# Mutating a minibinder against a Pseudomonas type III secretion protein

The target, a type III secretion protein from Pseudomonas: MMTQMDLDSVKWLHMHARRYARSGQHQHALVYGLMANQIAPQNVEILLTLARLFDMNGDGSRALKAIEHLAVLQGLTPPLLLLKSRILWNLGQRDQARQVFGDCLALQGKARS

The starting minibinder: MTLEEQKRIIARAKAIQEGVDAVVKHRSDFTDEELDQLVEALVERHRIFVREAARANGIPVDQ

This is the structural model for those sequences.
């Protein structure tokens, strides 16, 4: 169970990760994001930030591991599938990326119908 | 908060930032496991900093 100081630290560290990411300093952002994740390893918003940051830093394998963790926590949602497809595309797995994108569209079509 | 406390808190914040900068500069030298160990050390430095800053400002810390 996290203390109140740990909760405050997580918010601060995640805010810094996002600030560095917006300024294009993706490597600094990643380190702060990893710090936040270590304190709160089940936090969905931090895992989403990390998946994007690993992708931006060229570490698609760790980005996919973050996606797998997110899928366990919240299931495969259309936004998560879209992010996964982009990660796979950047890894050079273009056929698999197209399949995952198709899965995203199919799920969105069912939800809207 | 005394001047000496202020100087110590500022030095801890600077050491954390310098540690982050060093990890970034040498990122390609580390395995995933080594990176995670370095991050763990940075988290511990951050916790110490937060605890000391809270004490200096009269904010309750964990029991």
């Amino acid at each position: 169970m996290m203390t109140q100081m740990d909760l405050d630290s997580v918010k601060w560290l995640h805010m810094h990760a996002r600030r560095y990411a917006r300024s294009g300093q993706h490597q600094h952002a990643l380190v702060y994001g990893l710090m936040a994740n270590q304190i709160a390893p089940q936090n969905v918003e931090i895992l989403l930030t990390l998946a994007r940051l690993f992708d931006m830093n060229g570490d698609g394998s760790r980005a996919l591991k973050a996606i797998e963790h997110l899928a366990v926590l919240q299931g495969l949602t259309p936004p998560l599938l879209l992010l996964k497809s982009r990660i796979l595309w950047n890894l050079g797995q273009r056929d698999q990326a197209r399949q995952v994108f198709g899965d995203c569209l199919a799920l969105q079509g069912k939800a809207r119908s | 908060m005394t001047l000496e406390e202020q100087k110590r808190i500022i030095a801890r914040a600077k050491a954390i930032q310098e540690g982050v900068d060093a990890v970034v500069k040498h990122r390609s030298d580390f395995t995933d496991e080594e990176l995670d160990q370095l991050v763990e050390a940075l988290v511990e430095r951050h916790r110490i900093f937060v605890r000391e800053a809270a004490r200096a400002n009269g904010i309750p810390v964990d029991q």

All structures and binding outcomes here are computed, and none has been tested experimentally.

## Round 1: Q6M and Q17E

Problem: Is the Q6M, Q17E variant worth pursuing for binding?

Solution: Not for binding, which is predicted to be about unchanged. Binder position 6, in helix 1, has no steady target contact either way. In helix 2, Q17 hydrogen-bonds to target Y32, whereas E17 only grazes it, so that bond appears dispensable. The starting sequence remains the working design.

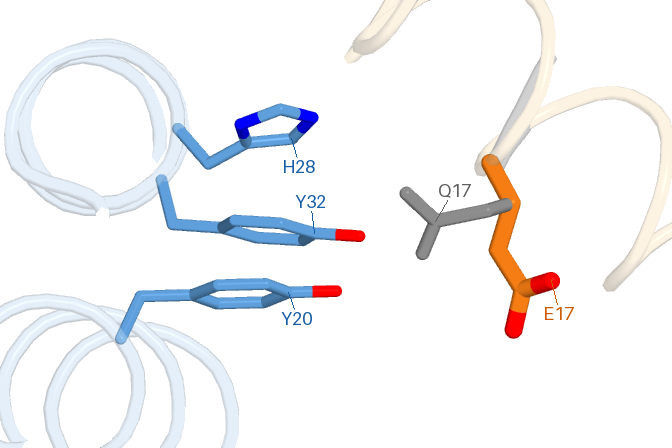
Q17E near target Y20, H28 and Y32, with the old side chain gray, the new one orange and target residues blue. The close-ups each come from a single predicted structure, whose polar contacts are dashed; the text goes by what most predictions agree on, which may be fewer bonds.

## Round 2: E40I, L42M and R47K

Problem: In what direction, if any, would these three mutations in helix 3 move binding?

Solution: Downward, the prediction says. I40 still rests against target Q38 but lacks E40's backbone hydrogen bond, and M42 meets target M35 as leucine does. K47 keeps the positive charge yet loses arginine's salt bridge to target D6. The lost polar links may outweigh new packing by binder I16 and V20. The mutations are dropped.

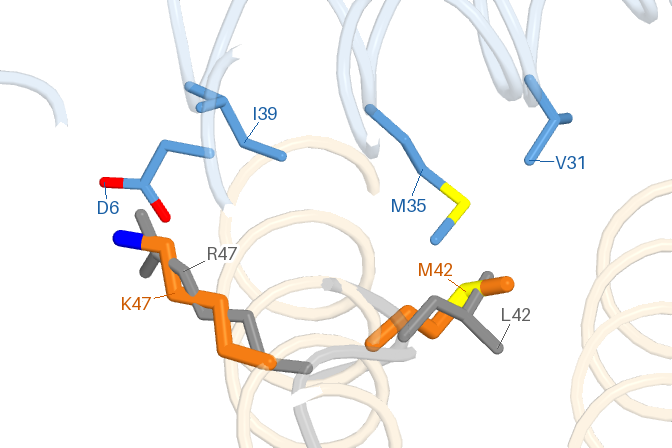
L42M and R47K with target D6, V31, M35 and I39.

## Round 3: L35W and V50Y

Problem: How would L35W and V50Y affect the bound state?

Solution: It is predicted to be strongly destabilised, with no reliable placement on the target. In the working design, L35 and V50 of helix 3 lie against target L34 and M5, respectively. Aromatic rings may be too bulky at one or both sites, and neither is kept.

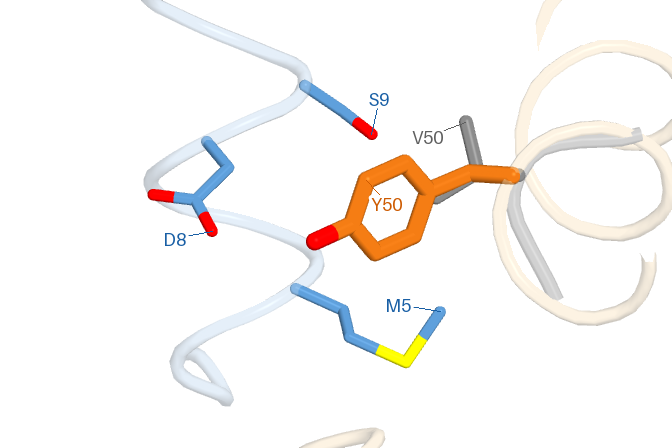
V50Y laid onto the earlier design's pose, with target M5, D8 and S9.

## Round 4: D21Y, D32S and L42F

Problem: Does this variant outperform the working design at binding?

Solution: No, it is predicted to underperform badly, and its docked position is uncertain. The mutations replace D21's hydrogen bond partner role at target H28, D32's contact with target R62 and L42's packing on target M35. Either new ring could crowd the interface, but the three effects cannot be separated. All are dropped.

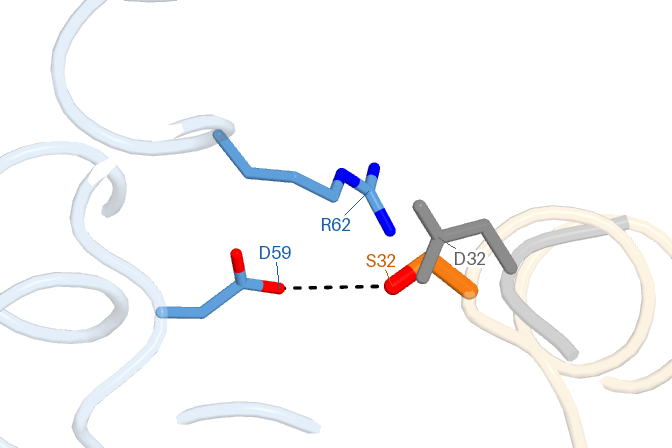
D32S with target D59 and R62.

## Round 5: D32N and R45Q

Problem: Are D32N and R45Q worth pursuing for binding?

Solution: Yes, predicted binding improves. Binder D32, in helix 3, sits near another negative charge, D59 in a target loop. Asparagine is similar in size but neutral, and it hydrogen-bonds to D59 while still touching target R62. Replacing repulsion with attraction is the likely explanation, although R45Q, which has no steady target contact, could contribute. Both join the working design.

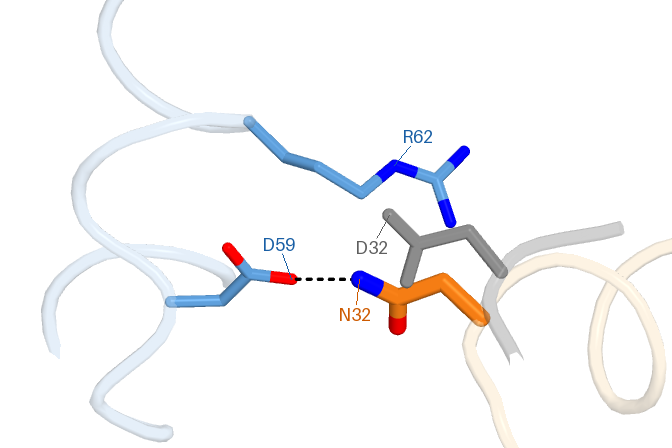
D32N with target D59 and R62.

## Round 6: Q6M, Q17E and F49N

Problem: Which way, if any, would Q6M, Q17E and F49N move binding?

Solution: Upward, according to the model. E17 gives up the hydrogen bond to target Y32 and, along with binder I16, now packs against target W12. Binder positions 6 and 49 stay out of steady contact. Meanwhile, binder N32 loses target R62, H46 loses target L13, and E40 loses its backbone bond to target Q38.

Q6M and Q17E together were neutral in round 1, so the gain may depend on F49N or on the round 5 changes. All three are carried forward.

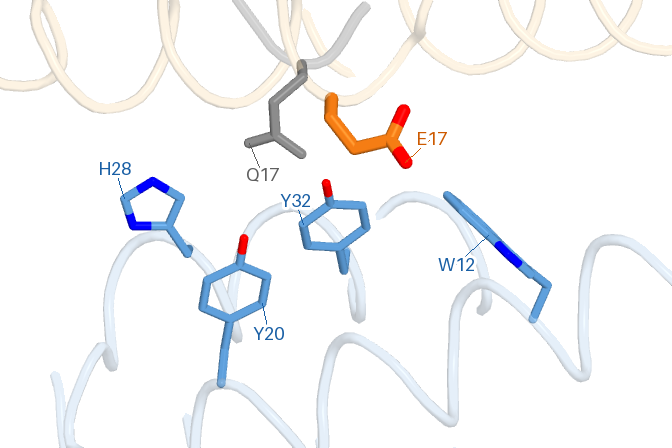
Q17E with target W12, Y20, H28 and Y32.

## Round 7: E17M and H46F

Problem: What impact would E17M and H46F have on the bound state?

Solution: The modelled complex is destabilised. In helix 3, F46 touches target S9, W12, L13 and M35, but cannot make histidine's hydrogen bond to S9. M17 only brushes target Y32, and both it and binder I16 lose target W12. Broader hydrophobic contact at 46 apparently fails to compensate, and the pair is dropped.

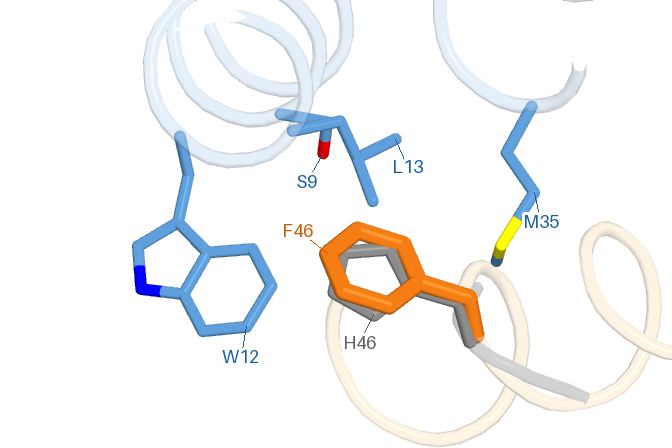
H46F with target S9, W12, L13 and M35.

## Round 8: V24L and H46Y

Problem: Does the V24L, H46Y variant bind better than the working design?

Solution: No, it is expected to bind far worse, and no dependable binding arrangement emerges. Binder V24, in helix 2, normally fits against target Q27 and H28, and H46 against target S9 and W12. Both replacements are larger, so crowding is plausible at either site. Neither is kept.

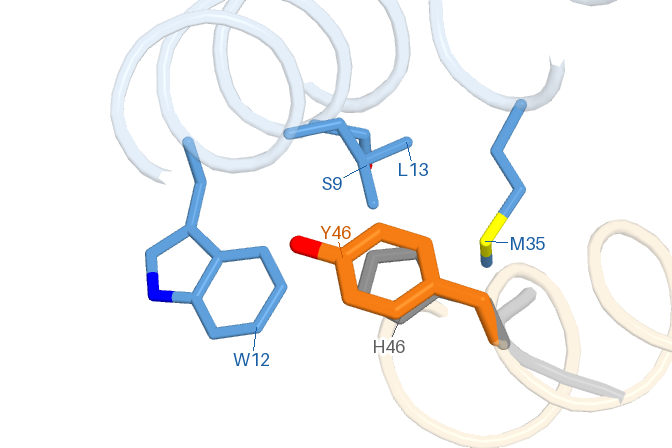
H46Y with target S9, W12, L13 and M35.

## Round 9: L35Y and L42F

Problem: Is a variant with L35Y and L42F worth pursuing?

Solution: No, predicted binding is far worse, again without a trustworthy pose. These binder leucines cover the neighbouring target residues L34 and M35. As in rounds 3 and 4, the result suggests that this helical surface leaves little room for rigid rings. Both leucines stay.

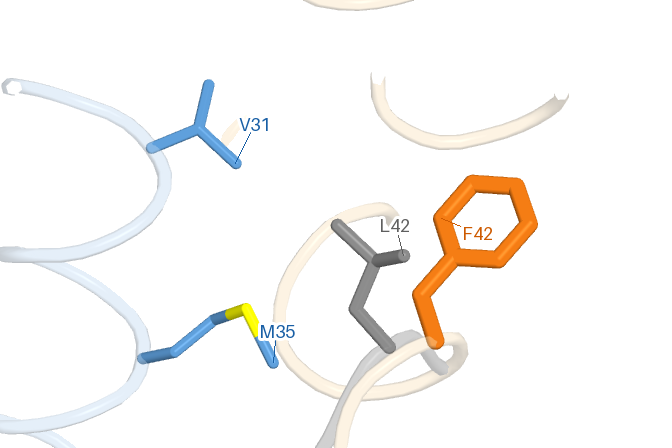
L42F laid onto the earlier design's pose, with target V31 and M35.

## Round 10: A15I and S28E

Problem: In what direction, if any, would A15I and S28E shift binding?

Solution: In neither, as predicted binding stays about level. Binder position 15 lies in a loop and 28 in helix 2. Neither engages the target steadily before or after, so the added bulk and charge probably have little to act on. The working design is unchanged.

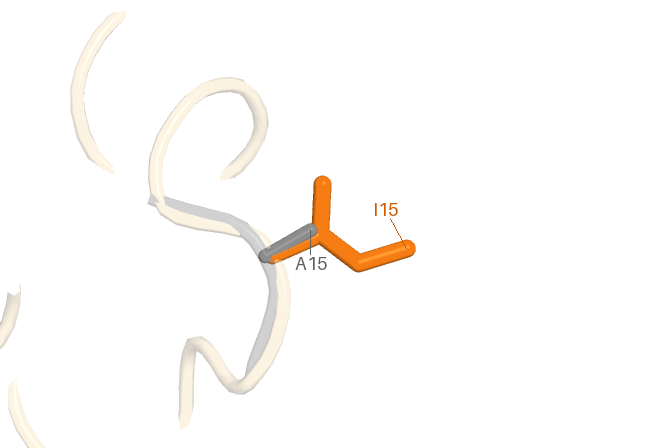
A15I, with no target residue close enough to be drawn.

## Round 11: R27L, L42T and Q63I

Problem: How does the bound state respond to these three mutations?

Solution: It is computed to be less stable. L27, in helix 2, packs on target Q27, which arginine only skims. T42 still reaches target M35, while the terminal I63 loses a faint contact with target T3. Binder I16 gains target M35, but E17 leaves target W12. Small, polar threonine may be a poorer partner for methionine, though no mutation is isolated. All are dropped.

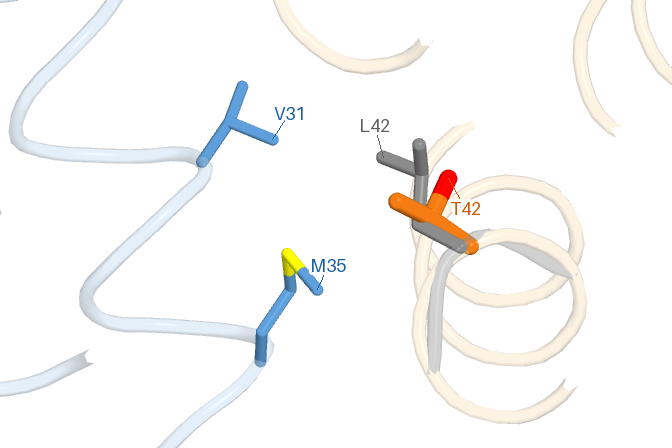
L42T with target V31 and M35.

## Round 12: V43F and V61I

Problem: Do V43F and V61I lift binding above the working design?

Solution: No, predicted binding falls far below it. Binder V43, in helix 3, nestles among target M35, Q38 and I39, and phenylalanine keeps only the latter two. I61, in the tail loop, holds valine's contact with target M5. Binder I16 and E17 both lose target W12, suggesting that the ring at 43 disturbs how the helices sit. Both valines stay.

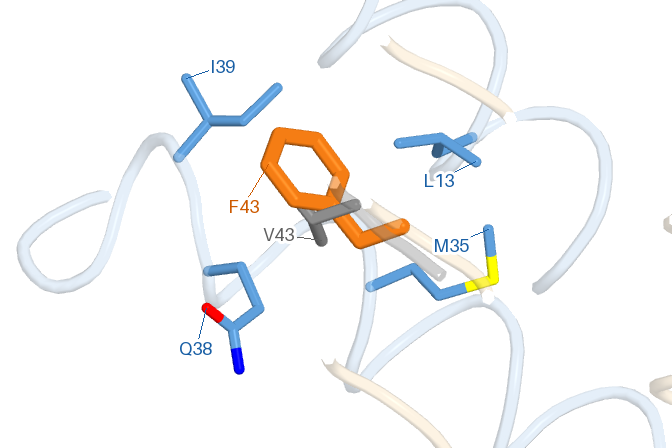
V43F with target L13, M35, Q38 and I39.

## Round 13: H46Q and V61G

Problem: Is the H46Q, V61G variant worth pursuing for binding?

Solution: Not for binding, where the prediction hardly changes. Q46 loses the hydrogen bond to target S9 and only grazes S9, W12 and M35. G61 nearly lets go of target M5. The contacts do not explain the tie, but it suggests that neither original side chain is essential. The working design stands.

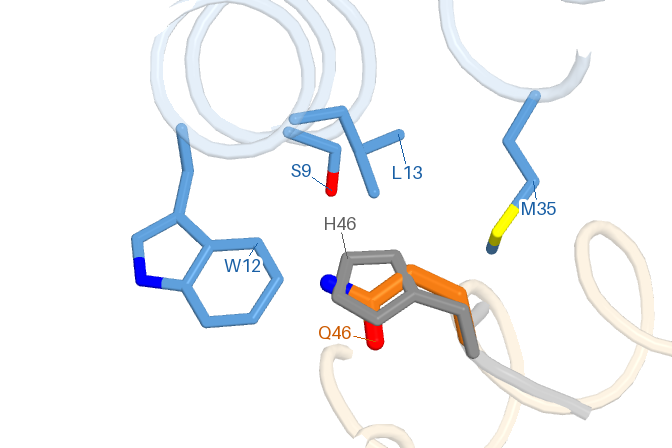
H46Q with target S9, W12, L13 and M35.

## Round 14: D36R and V61N

Problem: Where, if anywhere, would D36R and V61N take binding?

Solution: Sharply downward in the prediction. Binder D36, in helix 3, forms a salt bridge with target R62. Arginine reverses the charge and merely brushes target Q38, while N61 scarcely meets target M5. Binder N32 also loses its bond to target D59, and I16 loses target W12. Since glycine at 61 was tolerated, charge reversal is the stronger suspect. Neither mutation is kept.

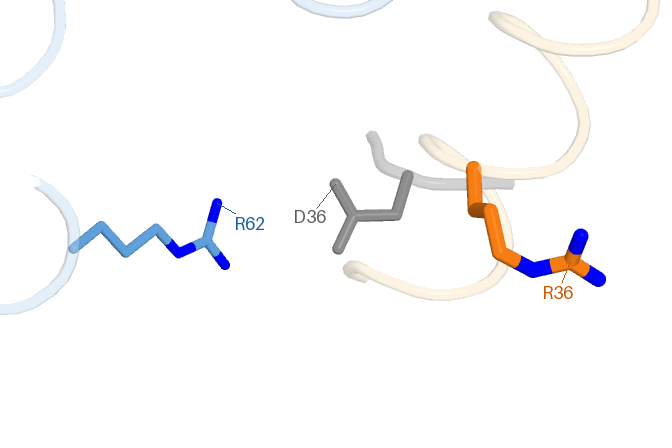
D36R with target R62.

## Round 15: E17S and D36A

Problem: How would you characterise the effect of E17S and D36A on the bound state?

Solution: The model shows it greatly destabilised. A36 cannot form the salt bridge to target R62, and S17 and binder I16 lose target W12. Binder N32 switches its hydrogen bond from target D59 to R62, and binder R27 comes near that same positive residue. With round 14, this suggests that the negative charge at 36 matters. The pair is dropped.

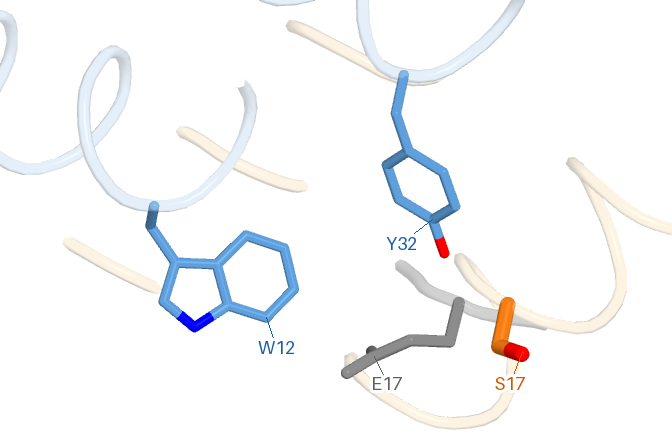
E17S with target W12 and Y32.

## Round 16: H46M and Q63H

Problem: Does the H46M, Q63H variant outperform the working design?

Solution: No, it is predicted to underperform. M46 lies against target S9, W12 and L13 without a hydrogen bond, and H63 has no steady contact. Binder N32 and E40 recover earlier interactions, but I16 and E17 lose target W12. Because glutamine at 46 was tolerated without the bond, the trouble may be a hydrophobic side chain altering the fit around W12. Both mutations are dropped.

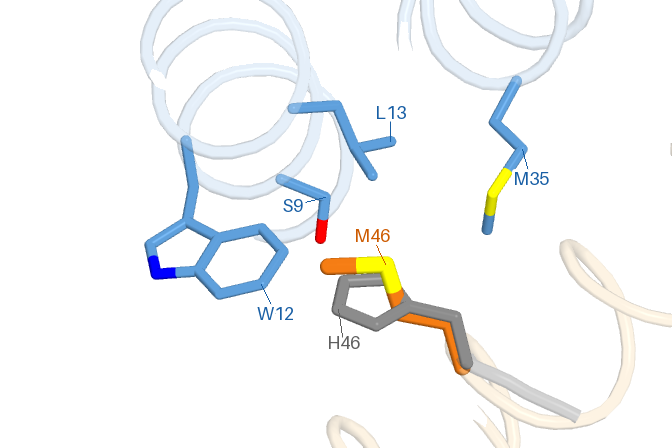
H46M with target S9, W12, L13 and M35.

## Round 17: E17G, D21V and Q63L

Problem: Are E17G, D21V and Q63L worth pursuing for binding?

Solution: Not for binding, which is expected to stay much the same. G17 gives up target W12, V21 loses the hydrogen bond to target H28, and L63 loses a slight touch on target T3. These contacts seem expendable, which also shifts suspicion in rounds 7 and 15 toward binder positions 46 and 36. The working design stands.

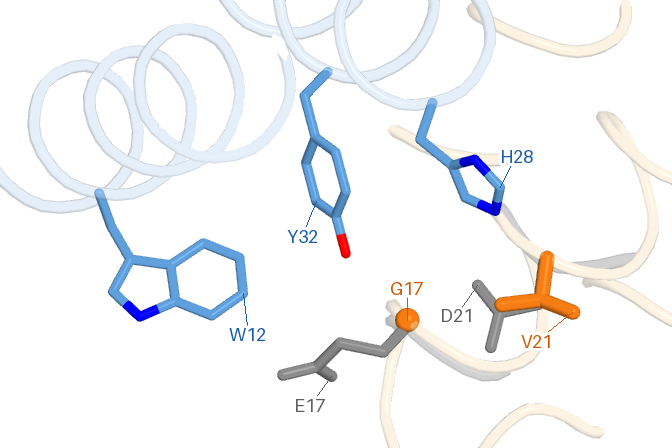
E17G and D21V with target W12, H28 and Y32.

## The resulting design

The best design overall comes from round 6 and carries Q6M, Q17E, D32N, R45Q and F49N. It is predicted to bind far better than the start, with a confidently modelled interface.

Its sequence: MTLEEMKRIIARAKAIEEGVDAVVKHRSDFTNEELDQLVEALVEQHRINVREAARANGIPVDQ

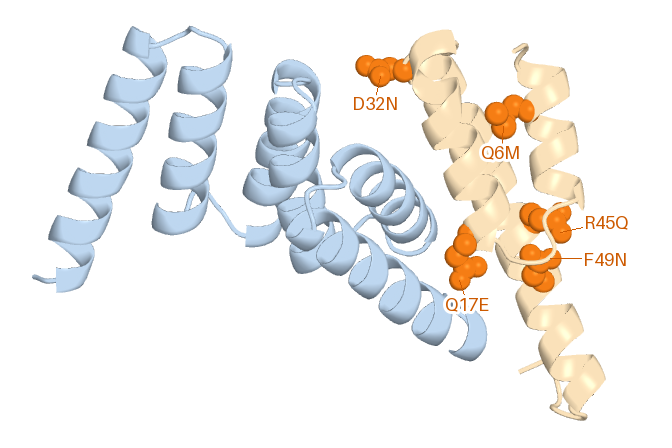
The final complex, with the target pale blue, the binder pale orange and side chains that differ from the start as orange spheres.

## What this target wants

The predictions favor compact aliphatic side chains at the centre of the interface. Binder L35, V39, L42 and V43 cover target L34, M35, Q38 and I39. Binder V20 and V24 meet target Q27, H28, V31 and Y32, while I16 rests on target W12 and V50 on target M5.

Around that core, they favor an acid at binder 36 for target R62 and a neutral hydrogen-bonding residue such as asparagine at 32 for target D59. R47 pairs with target D6 and looks worth keeping. Position 46 does best with histidine or glutamine, while 17, 21, 61 and 63 appear more forgiving.

The predictions argue against a negative charge beside target D59, losing the acid that faces target R62, and adding bulky rings to the core. Every variant with a new aromatic ring at binder 35, 42, 43, 46 or 50 fares worse, although each also carries another mutation.